Designing a nanobody against a Blautia DUF302 protein

The surface this nanobody covers is a stretch of exposed strand, the loops at either end of it and parts of nearby helices. It belongs to the target, a DUF302 domain-containing protein from Blautia, shown here as what may be a single domain.

Target sequence: MREKKIPVFAKFDHAKNAKEAGLTLRPTTVVVFGAPKVGTELMQEDQSISLELPLRISIWENETGSTWLAFPRMGRLAERYGLGQHPVTGKMQALLEELVRKAGSIYS

Starting nanobody: QVQLVESGGGLVQTGDSLRLSCAASGRTFSTYNMGWFRQAPGKERELVAAISSNEEALYYADFAKGRFTISRDNAKNMLYLRMSSLKPEDTAVYYCAATRSPKSRDLESKYSYWGQGTQVTVSS

Predicted structure:
């Protein structure tokens, strides 16, 4: 694992959950992660942003077998709370982009 | 509809970095999902990377992972591909392409609008 230690709080295996409900879904996993010190700074400004935290990345296989990733754009997300210019927002976005690059390398 | 023009190609050395740009004209750029494709001599055109209209969903081909970064600026009607650690195998014509298809965006046949391409040549 990388030297940077980002806690993974949860994984949601949506395909497994769908199967347990009697439905079918191609592989779809959400990884929930965070840095509490960073997220707390945003919530100290506006507790309602807790709806968006901790951050998540979605990873799925599409109908042709290709693996796709999705993650939030923190500037746009935080702007809905009046926090788009908060210094932490840029730090969280940079972290997300790094994790997406690393996840892409790992899954190749 | 949208018109696309690539730029930023050229001759570089192995290990160099290069940034490709794709300028879009037309008022609807922000509604398109975008991709970068490449075609080497004698080979089929292949997807390099794709990005959704809202910038949140990404795809990278295996050869691009860790080396290339796709991004877009919807306010400026620009799509970008930053390429680092370039290899002779990356030599190709690079195309930007647009689609409104929500599915199978890794398939060339889903893309309706194409640029004319920009040549990237990586020497030893």
């Amino acid at each position: 694992m990388r030297e940077k230690k980002i806690p993974v709080f949860a994984k949601f295996d949506h395909a497994k959950n769908a199967k347990e409900a009697g439905l079918t879904l191609r592989p779809t996993t959400v990884v929930v992660f965070g840095a509490p010190k960073v997220g707390t700074e945003l919530m100290q400004e506006d507790q309602s942003i807790s709806l968006e935290l901790p951050l998540r990345i979605s990873i799925w296989e599409n109908e042709t077998g290709s693996t796709w990733l999705a993650f939030p754009r923190m500037g746009r997300l935080a702007e809905r709370y009046g926090l788009g210019q908060h210094p932490v927002t840029g730090k969280m976005q940079a972290l997300l982009e790094e994790l997406v690059r690393k996840a892409g390398s790992i899954y190749s | 509809q949208v018109q696309l023009v690539e730029s930023g190609g050229g001759l570089v050395q192995t290990g160099d970095s290069l940034r490709l740009s794709c300028a879009a004209s037309g008022r609807t750029f922000s509604t398109y999902n975008m991709g970068w494709f490449r075609q080497a001599p004698g080979k089929e055109r292949e997807l390099v990377a794709a990005i959704s209209s809202n910038e949140e969903a990404l795809y990278y081909a295996d050869f691009a992972k860790g080396r290339f970064t796709i991004s877009r600026d919807n306010a400026k009607n620009m799509l970008y591909l930053r390429m680092s650690s370039l290899k002779p195998e990356d030599t190709a014509v690079y195309y930007c392409a647009a689609t409104r298809s929500p599915k199978s965006r890794d398939l060339e046949s889903k893309y309706s609008y194409w640029g004319q391409g920009t040549q990237v040549t990586v020497s030893s």

Every structure and binding effect below is a computed estimate, plausible but unmeasured. Numbering runs sequentially along each chain, with no antibody scheme.

At the start, the binder's CDR2 loop runs along the target's strand, with backbone hydrogen bonds to Leu69 and Phe71, and reaches the target's Arg73 and Arg76. CDR3 meets the other end, around the target's Asn62 to Ser66. Both loops touch the target's Trp68.

Mutations are always in the binder. Each variant is built on and compared with the incumbent, the best design so far, and its mutations carry forward only if it takes over.

What follows from Tyr59Arg in CDR2 with Ser104Ala in CDR3?

Result: The variant ranks far worse. Tyr59 rests against the target's Ser66 and Trp68, and Ser104 hydrogen-bonds to the target's Glu63. Arginine replaces a flat ring with a flexible, charged chain, and alanine lacks a hydroxyl. No reliable binding arrangement emerges, so neither change can be singled out.

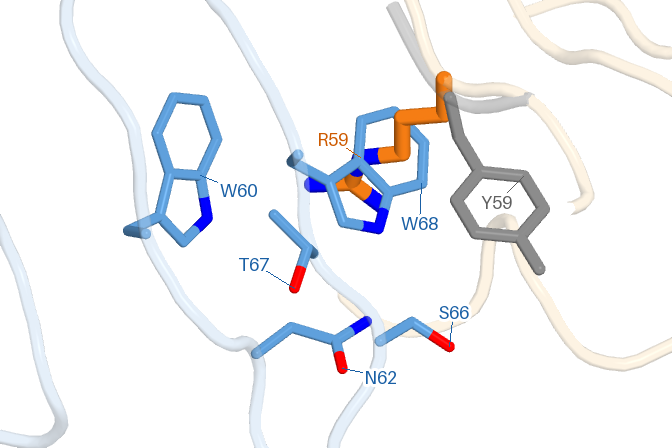
Tyr59Arg, laid onto the earlier pose near the target's Ser66 and Trp68, with the old side chain gray, the new one orange and target residues blue. Each close-up shows one of several predicted models, with close polar atoms joined by dashes; a bond that most other predictions lack is treated as absent in the text.

How do Glu55Asp and Leu58Phe, both in CDR2, fare?

Result: The variant is predicted to bind more tightly and becomes the incumbent. Asp55 retains the salt bridges to the target's Arg73 and Arg76. Phe58, like leucine, bonds through its backbone to the target's Leu69 and lies against Phe71. These unchanged partners do not explain the gain, though a shorter, less flexible acid or a ring-to-ring fit might help.

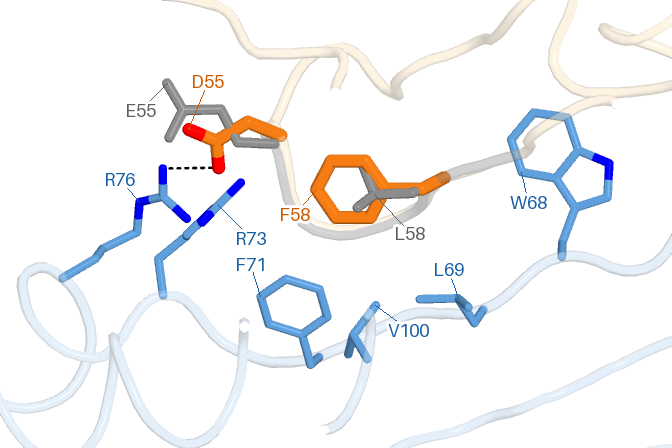
Leu58Phe and Glu55Asp with the target's Leu69, Phe71, Arg73 and Arg76.

What happens with Asp55Lys and Tyr59Arg in CDR2, plus Leu107Thr in CDR3?

Result: The calculation strongly disfavors them and cannot place the binder with confidence. Lysine puts a positive charge where Asp55 pairs with the target's arginines, which is probably repulsive. The variant also gives up the Tyr59 ring and the leucine that leans on the target's Thr64.

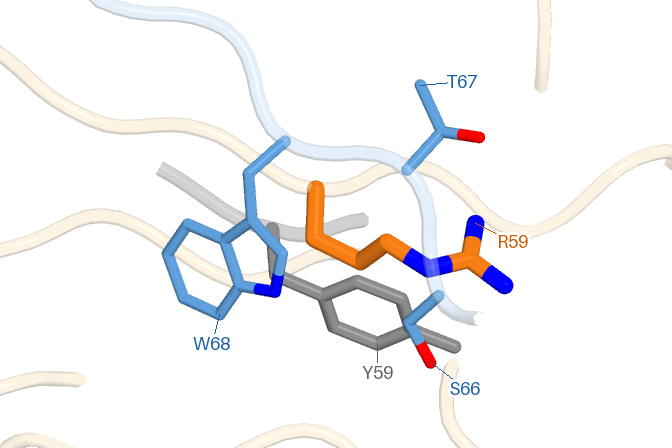
Tyr59Arg near the target's Ser66, Thr67 and Trp68.

What is the effect of Glu56Asp and Phe58Arg in CDR2?

Result: The predicted effect is strongly negative. In the incumbent, Glu56 touches the target's Pro72, hydrogen-bonds to the Arg73 backbone and forms a salt bridge with Arg76. Asp56, perhaps too short, keeps only its backbone bond to the target's Phe71. Arg58 gains a salt bridge with the target's Glu97 but sits near the like-charged Arg73, and the binder's Asp55 loses hold of Arg76.

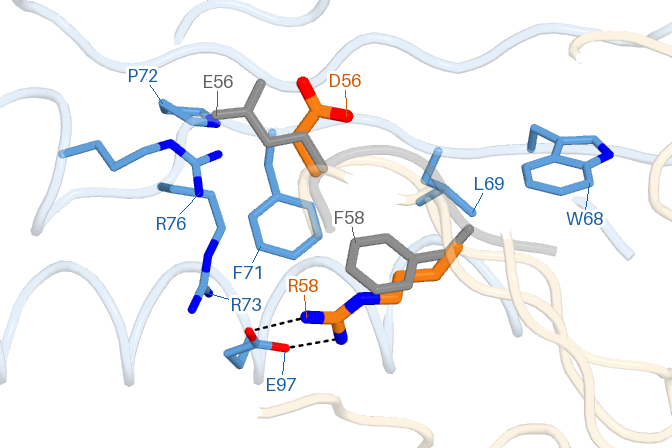
Glu56Asp and Phe58Arg with the target's Phe71, Arg73, Arg76 and Glu97.

How do Ala50Phe and Phe58Gln in CDR2 combine with Arg105Met in CDR3?

Result: The variant ranks much worse, with no dependable model of the complex. The binder's Ala50 and Arg105 both touch the target's Trp68, and a phenylalanine may not fit where alanine does. Glutamine also offers a polar group to the target's nonpolar Phe71. Any of the changes could contribute.

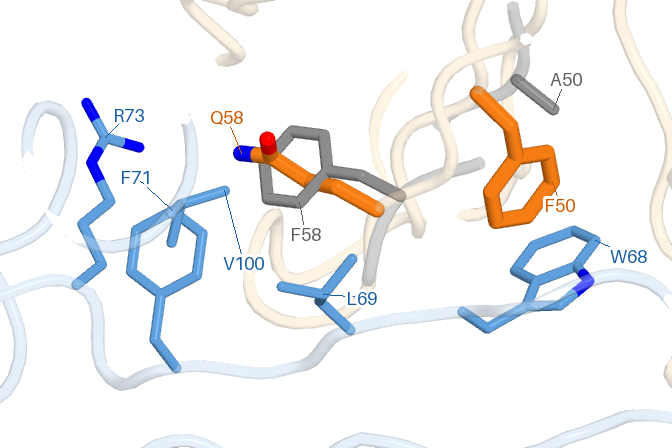
Phe58Gln and Ala50Phe near the target's Trp68, Leu69 and Phe71.

What comes of Asp55Thr and Phe58Leu in CDR2 with Ser104Thr in CDR3?

Result: Binding is predicted to be far weaker, and the binder's position is uncertain. Thr55 has no charge for the target's arginines, and Thr104 adds a branch beside the target's Glu63. The starting design is modelled in place with Leu58, so the leucine alone seems an unlikely cause.

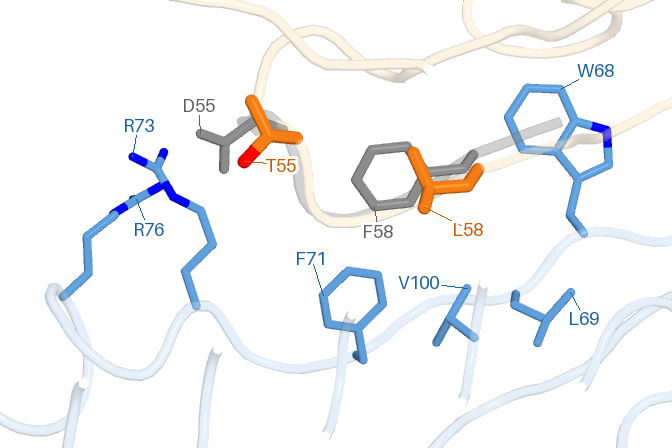
Phe58Leu and Asp55Thr near the target's Phe71, Arg73 and Arg76.

Where do Asp55Gly and Glu56Val in CDR2, with Arg105Thr in CDR3, leave the design?

Result: It ranks worse. Gly55 only grazes the target's Arg73, and Val56 keeps just its backbone bond to Phe71, so the salt bridges at this end vanish. Thr105 hardly reaches the target's Trp68. The binder's Ser104 now touches that ring but loses its bonds to the target's Glu63.

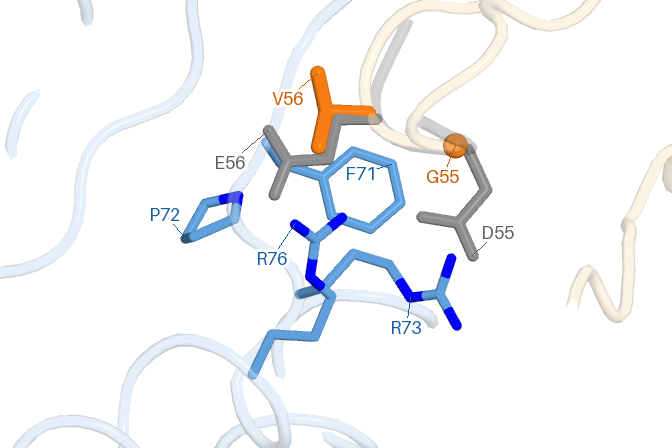
Glu56Val and Asp55Gly with the target's Phe71, Pro72, Arg73 and Arg76.

What about Asp55Glu and Phe58Leu in CDR2, together with Ser112Ala in CDR3?

Result: The calculation disfavors the variant. Position 112 has no lasting target contact with either side chain, and the other mutations restore the starting CDR2. Leu58 keeps the partners of Phe58, while Glu55 here forms a salt bridge only with the target's Arg73. The outcome is consistent with a preference for the Asp55 and Phe58 pair.

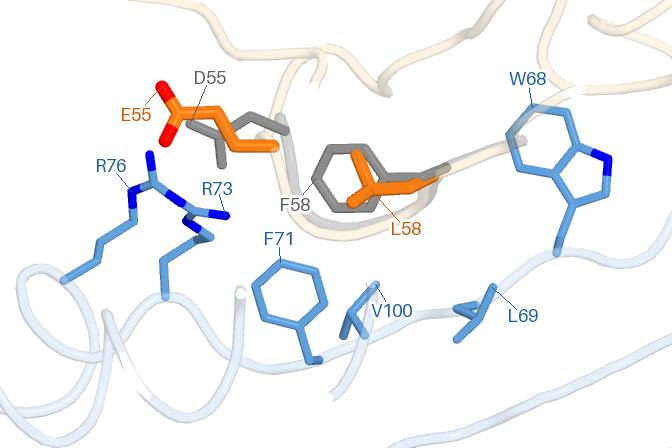
Phe58Leu and Asp55Glu with the target's Leu69, Phe71, Arg73 and Arg76.

What do Asp55Gly and Glu56Val do on their own?

Result: The variant is predicted to bind more weakly. Val56 leans on the target's Arg73, but neither new residue can form a salt bridge, and the binder's Asn54 loses its backbone bond to the target's Arg76. Removing the two acids is enough to lower the ranking, presumably because nonpolar contact cannot replace charge pairing here.

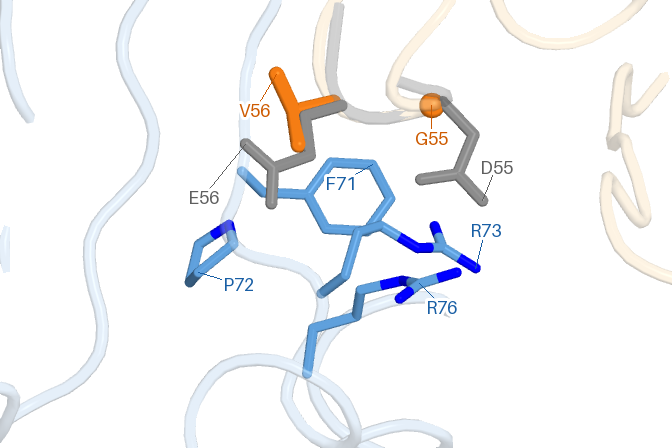
Glu56Val and Asp55Gly beside the target's Pro72, Arg73 and Arg76.

How does the design respond to Asp55Glu and Phe58Ile in CDR2?

Result: The predicted effect is negative. Ile58 keeps the contacts with the target's Leu69 and Phe71, but Glu55 forms a salt bridge only with Arg76. The binder's Glu56 loses its own bridge to Arg76 and its bond to the Arg73 backbone. A longer acid at 55 may disturb its neighbor, though the isoleucine could also matter.

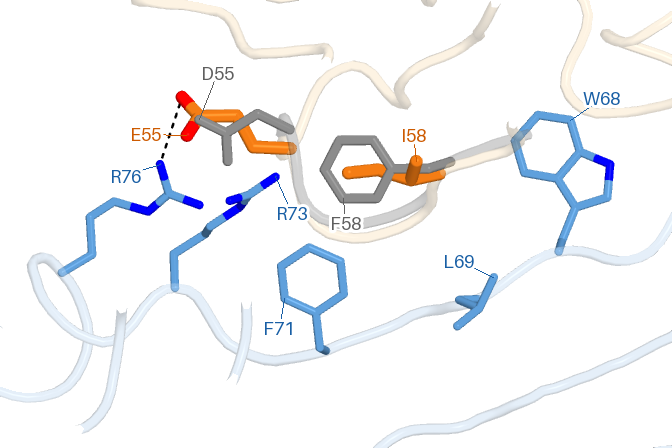
Phe58Ile and Asp55Glu with the target's Phe71, Arg73 and Arg76.

How do Glu56Ile and Phe58Trp in CDR2 compare with the incumbent?

Result: They rank worse. The larger Trp58 still meets the target's Phe71 and now reaches Val100. Ile56, however, gives up the glutamate's contacts with the target's Pro72, Arg73 and Arg76. That loss may outweigh the added contact, so tryptophan's own merit remains open.

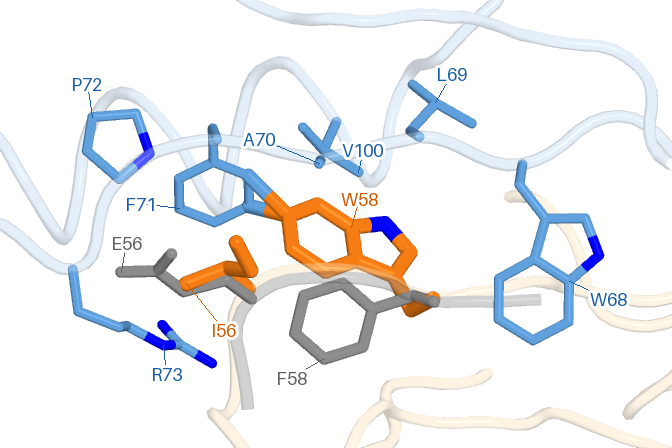
Glu56Ile and Phe58Trp with the target's Phe71, Pro72, Arg73 and Val100.

What follows from Asn54Trp and Tyr59Phe in CDR2?

Result: The pair is heavily disfavored by the calculation, which finds no trustworthy placement. Asn54 bonds to the target's Arg76 through its backbone, and a bulky tryptophan might alter the loop's shape. Phe59 removes only a hydroxyl from the ring beside the target's Trp68. The earlier contacts do not reveal the cause.

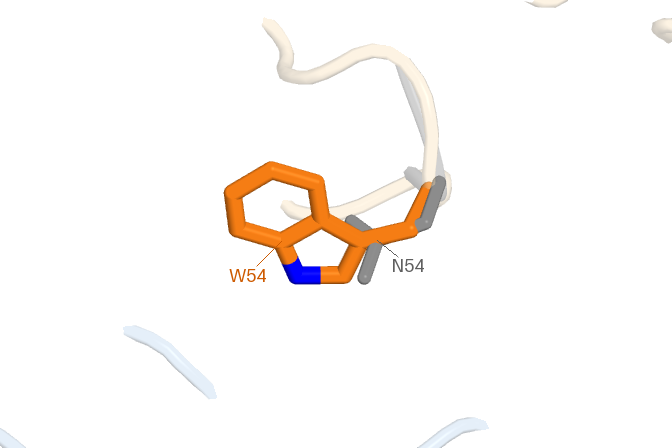
Asn54Trp laid onto the earlier pose, with no target residue close enough to be drawn.

What happens when CDR3 takes Pro102Arg, Ser104Pro and Arg105Thr?

Result: The variant ranks better and is the new incumbent. Pro104 gives up the serine's hydrogen bonds to the target's Glu63 and settles against Trp68, which Thr105 only brushes. Position 102 has no steady contact before or after. The binder's Lys103 gains a salt bridge with Glu63, while nearing the target's like-charged Arg26. Proline may stiffen the loop and suit the aromatic surface, but the credit belongs to the set.

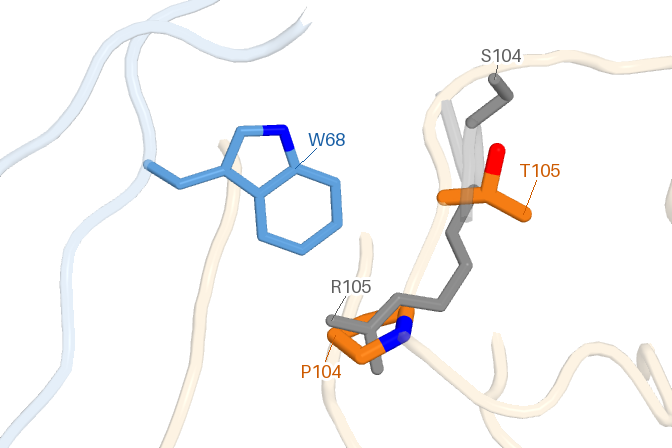
Ser104Pro and Arg105Thr beside the target's Trp68, with the old binder laid onto the new pose.

What is the effect of Ala57Val in CDR2 with Leu107Tyr in CDR3?

Result: The calculation favors this variant, and it takes over as incumbent. Where alanine makes only glancing contact, Val57 nestles against the target's Trp60 and Trp68, plausibly filling a nonpolar gap. Tyr107 keeps the contact with the target's Thr64 and adds a hydrogen bond to Glu63, which leucine's side chain cannot make. The binder's Lys103 loses both its salt bridge and its closeness to the target's Arg26.

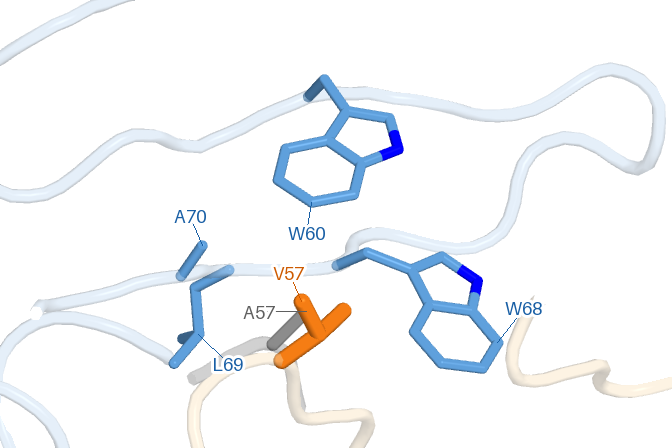
Ala57Val with the target's Trp60, Trp68, Leu69 and Ala70.

How do Asp55Gly and Glu56Val fare alongside Tyr107Leu in CDR3?

Result: Binding is predicted to be weaker. The salt bridges to the target's Arg73 and Arg76 disappear again. Leu107 drops the hydrogen bond to the target's Glu63 and scarcely meets Thr64, so both ends of the interface lose polar contacts.

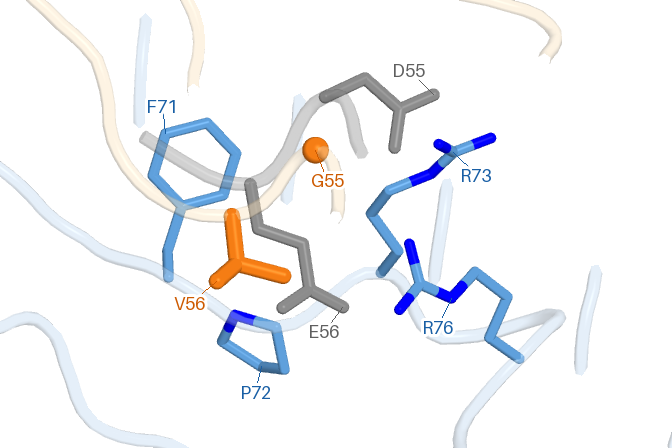
Glu56Val and Asp55Gly near the target's Phe71, Arg73 and Arg76.

And how do Asp55Gly and Glu56Val fare alongside Val57Ala in CDR2?

Result: The variant ranks far worse. The same salt bridges go, and Ala57 touches the target's Trp60 but no longer Trp68. The drop is larger than with Tyr107Leu, hinting that Val57 matters more than Tyr107, at least when the acids are absent.

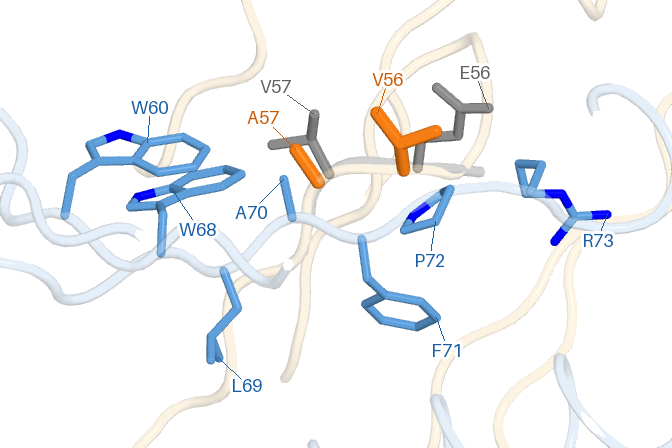
Glu56Val and Val57Ala with the target's Trp60, Trp68, Phe71 and Arg73.

What comes of Tyr59Phe in CDR2 with Asp106Arg in CDR3?

Result: The predicted effect is large and negative. Phe59 preserves the contacts with the target's Ser66 and Trp68. Asp106 hydrogen-bonds to the target's Asn62, Thr64 and Ser66 and touches Trp68, whereas Arg106 keeps only the Thr64 bond. The binder's Ala50 also parts from Trp68. The lost bonds make arginine the likelier cause, though the missing hydroxyl may contribute.

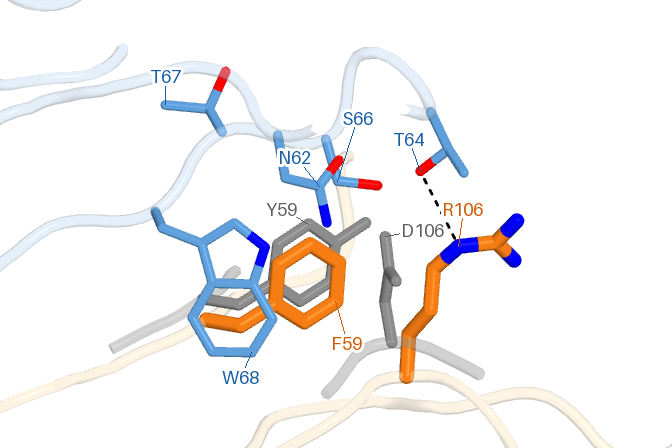
Asp106Arg and Tyr59Phe with the target's Asn62, Thr64, Ser66 and Trp68.

The best design overall carries Glu55Asp, Ala57Val, Leu58Phe, Pro102Arg, Ser104Pro, Arg105Thr and Leu107Tyr. It ranks far better than the start, and its interface is predicted with confidence.

Final nanobody: QVQLVESGGGLVQTGDSLRLSCAASGRTFSTYNMGWFRQAPGKERELVAAISSNDEVFYYADFAKGRFTISRDNAKNMLYLRMSSLKPEDTAVYYCAATRSRKPTDYESKYSYWGQGTQVTVSS

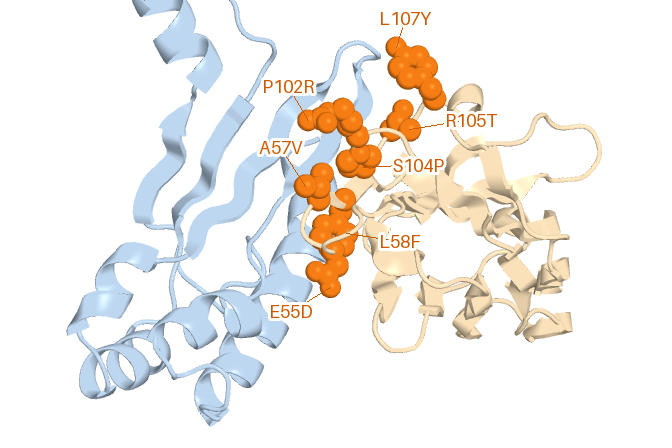
The final complex, with the target pale blue, the binder pale orange and side chains that differ from the start as orange spheres.

In CDR2, the predictions favor backbone pairing from binder positions 56 and 58 to the target's Phe71 and Leu69, with Asp55 and Glu56 facing the target's Arg73 and Arg76. In the middle they favor nonpolar and aromatic side chains: Phe58 against the target's Phe71, Val57 against Trp60 and Trp68, and Ala50, Tyr59 and Pro104 around Trp68. At the CDR3 end they favor hydrogen bonding, from Asp106 to the target's Asn62, Thr64 and Ser66, and from Tyr107 to Glu63.

Because the mutations come in groups, these individual preferences are inferences. The predictions argue against removing the CDR2 acids or shortening Glu56, placing positive charge at binder positions 55, 58, 59 or 106, adding bulk at 50 or 54, and replacing Tyr59.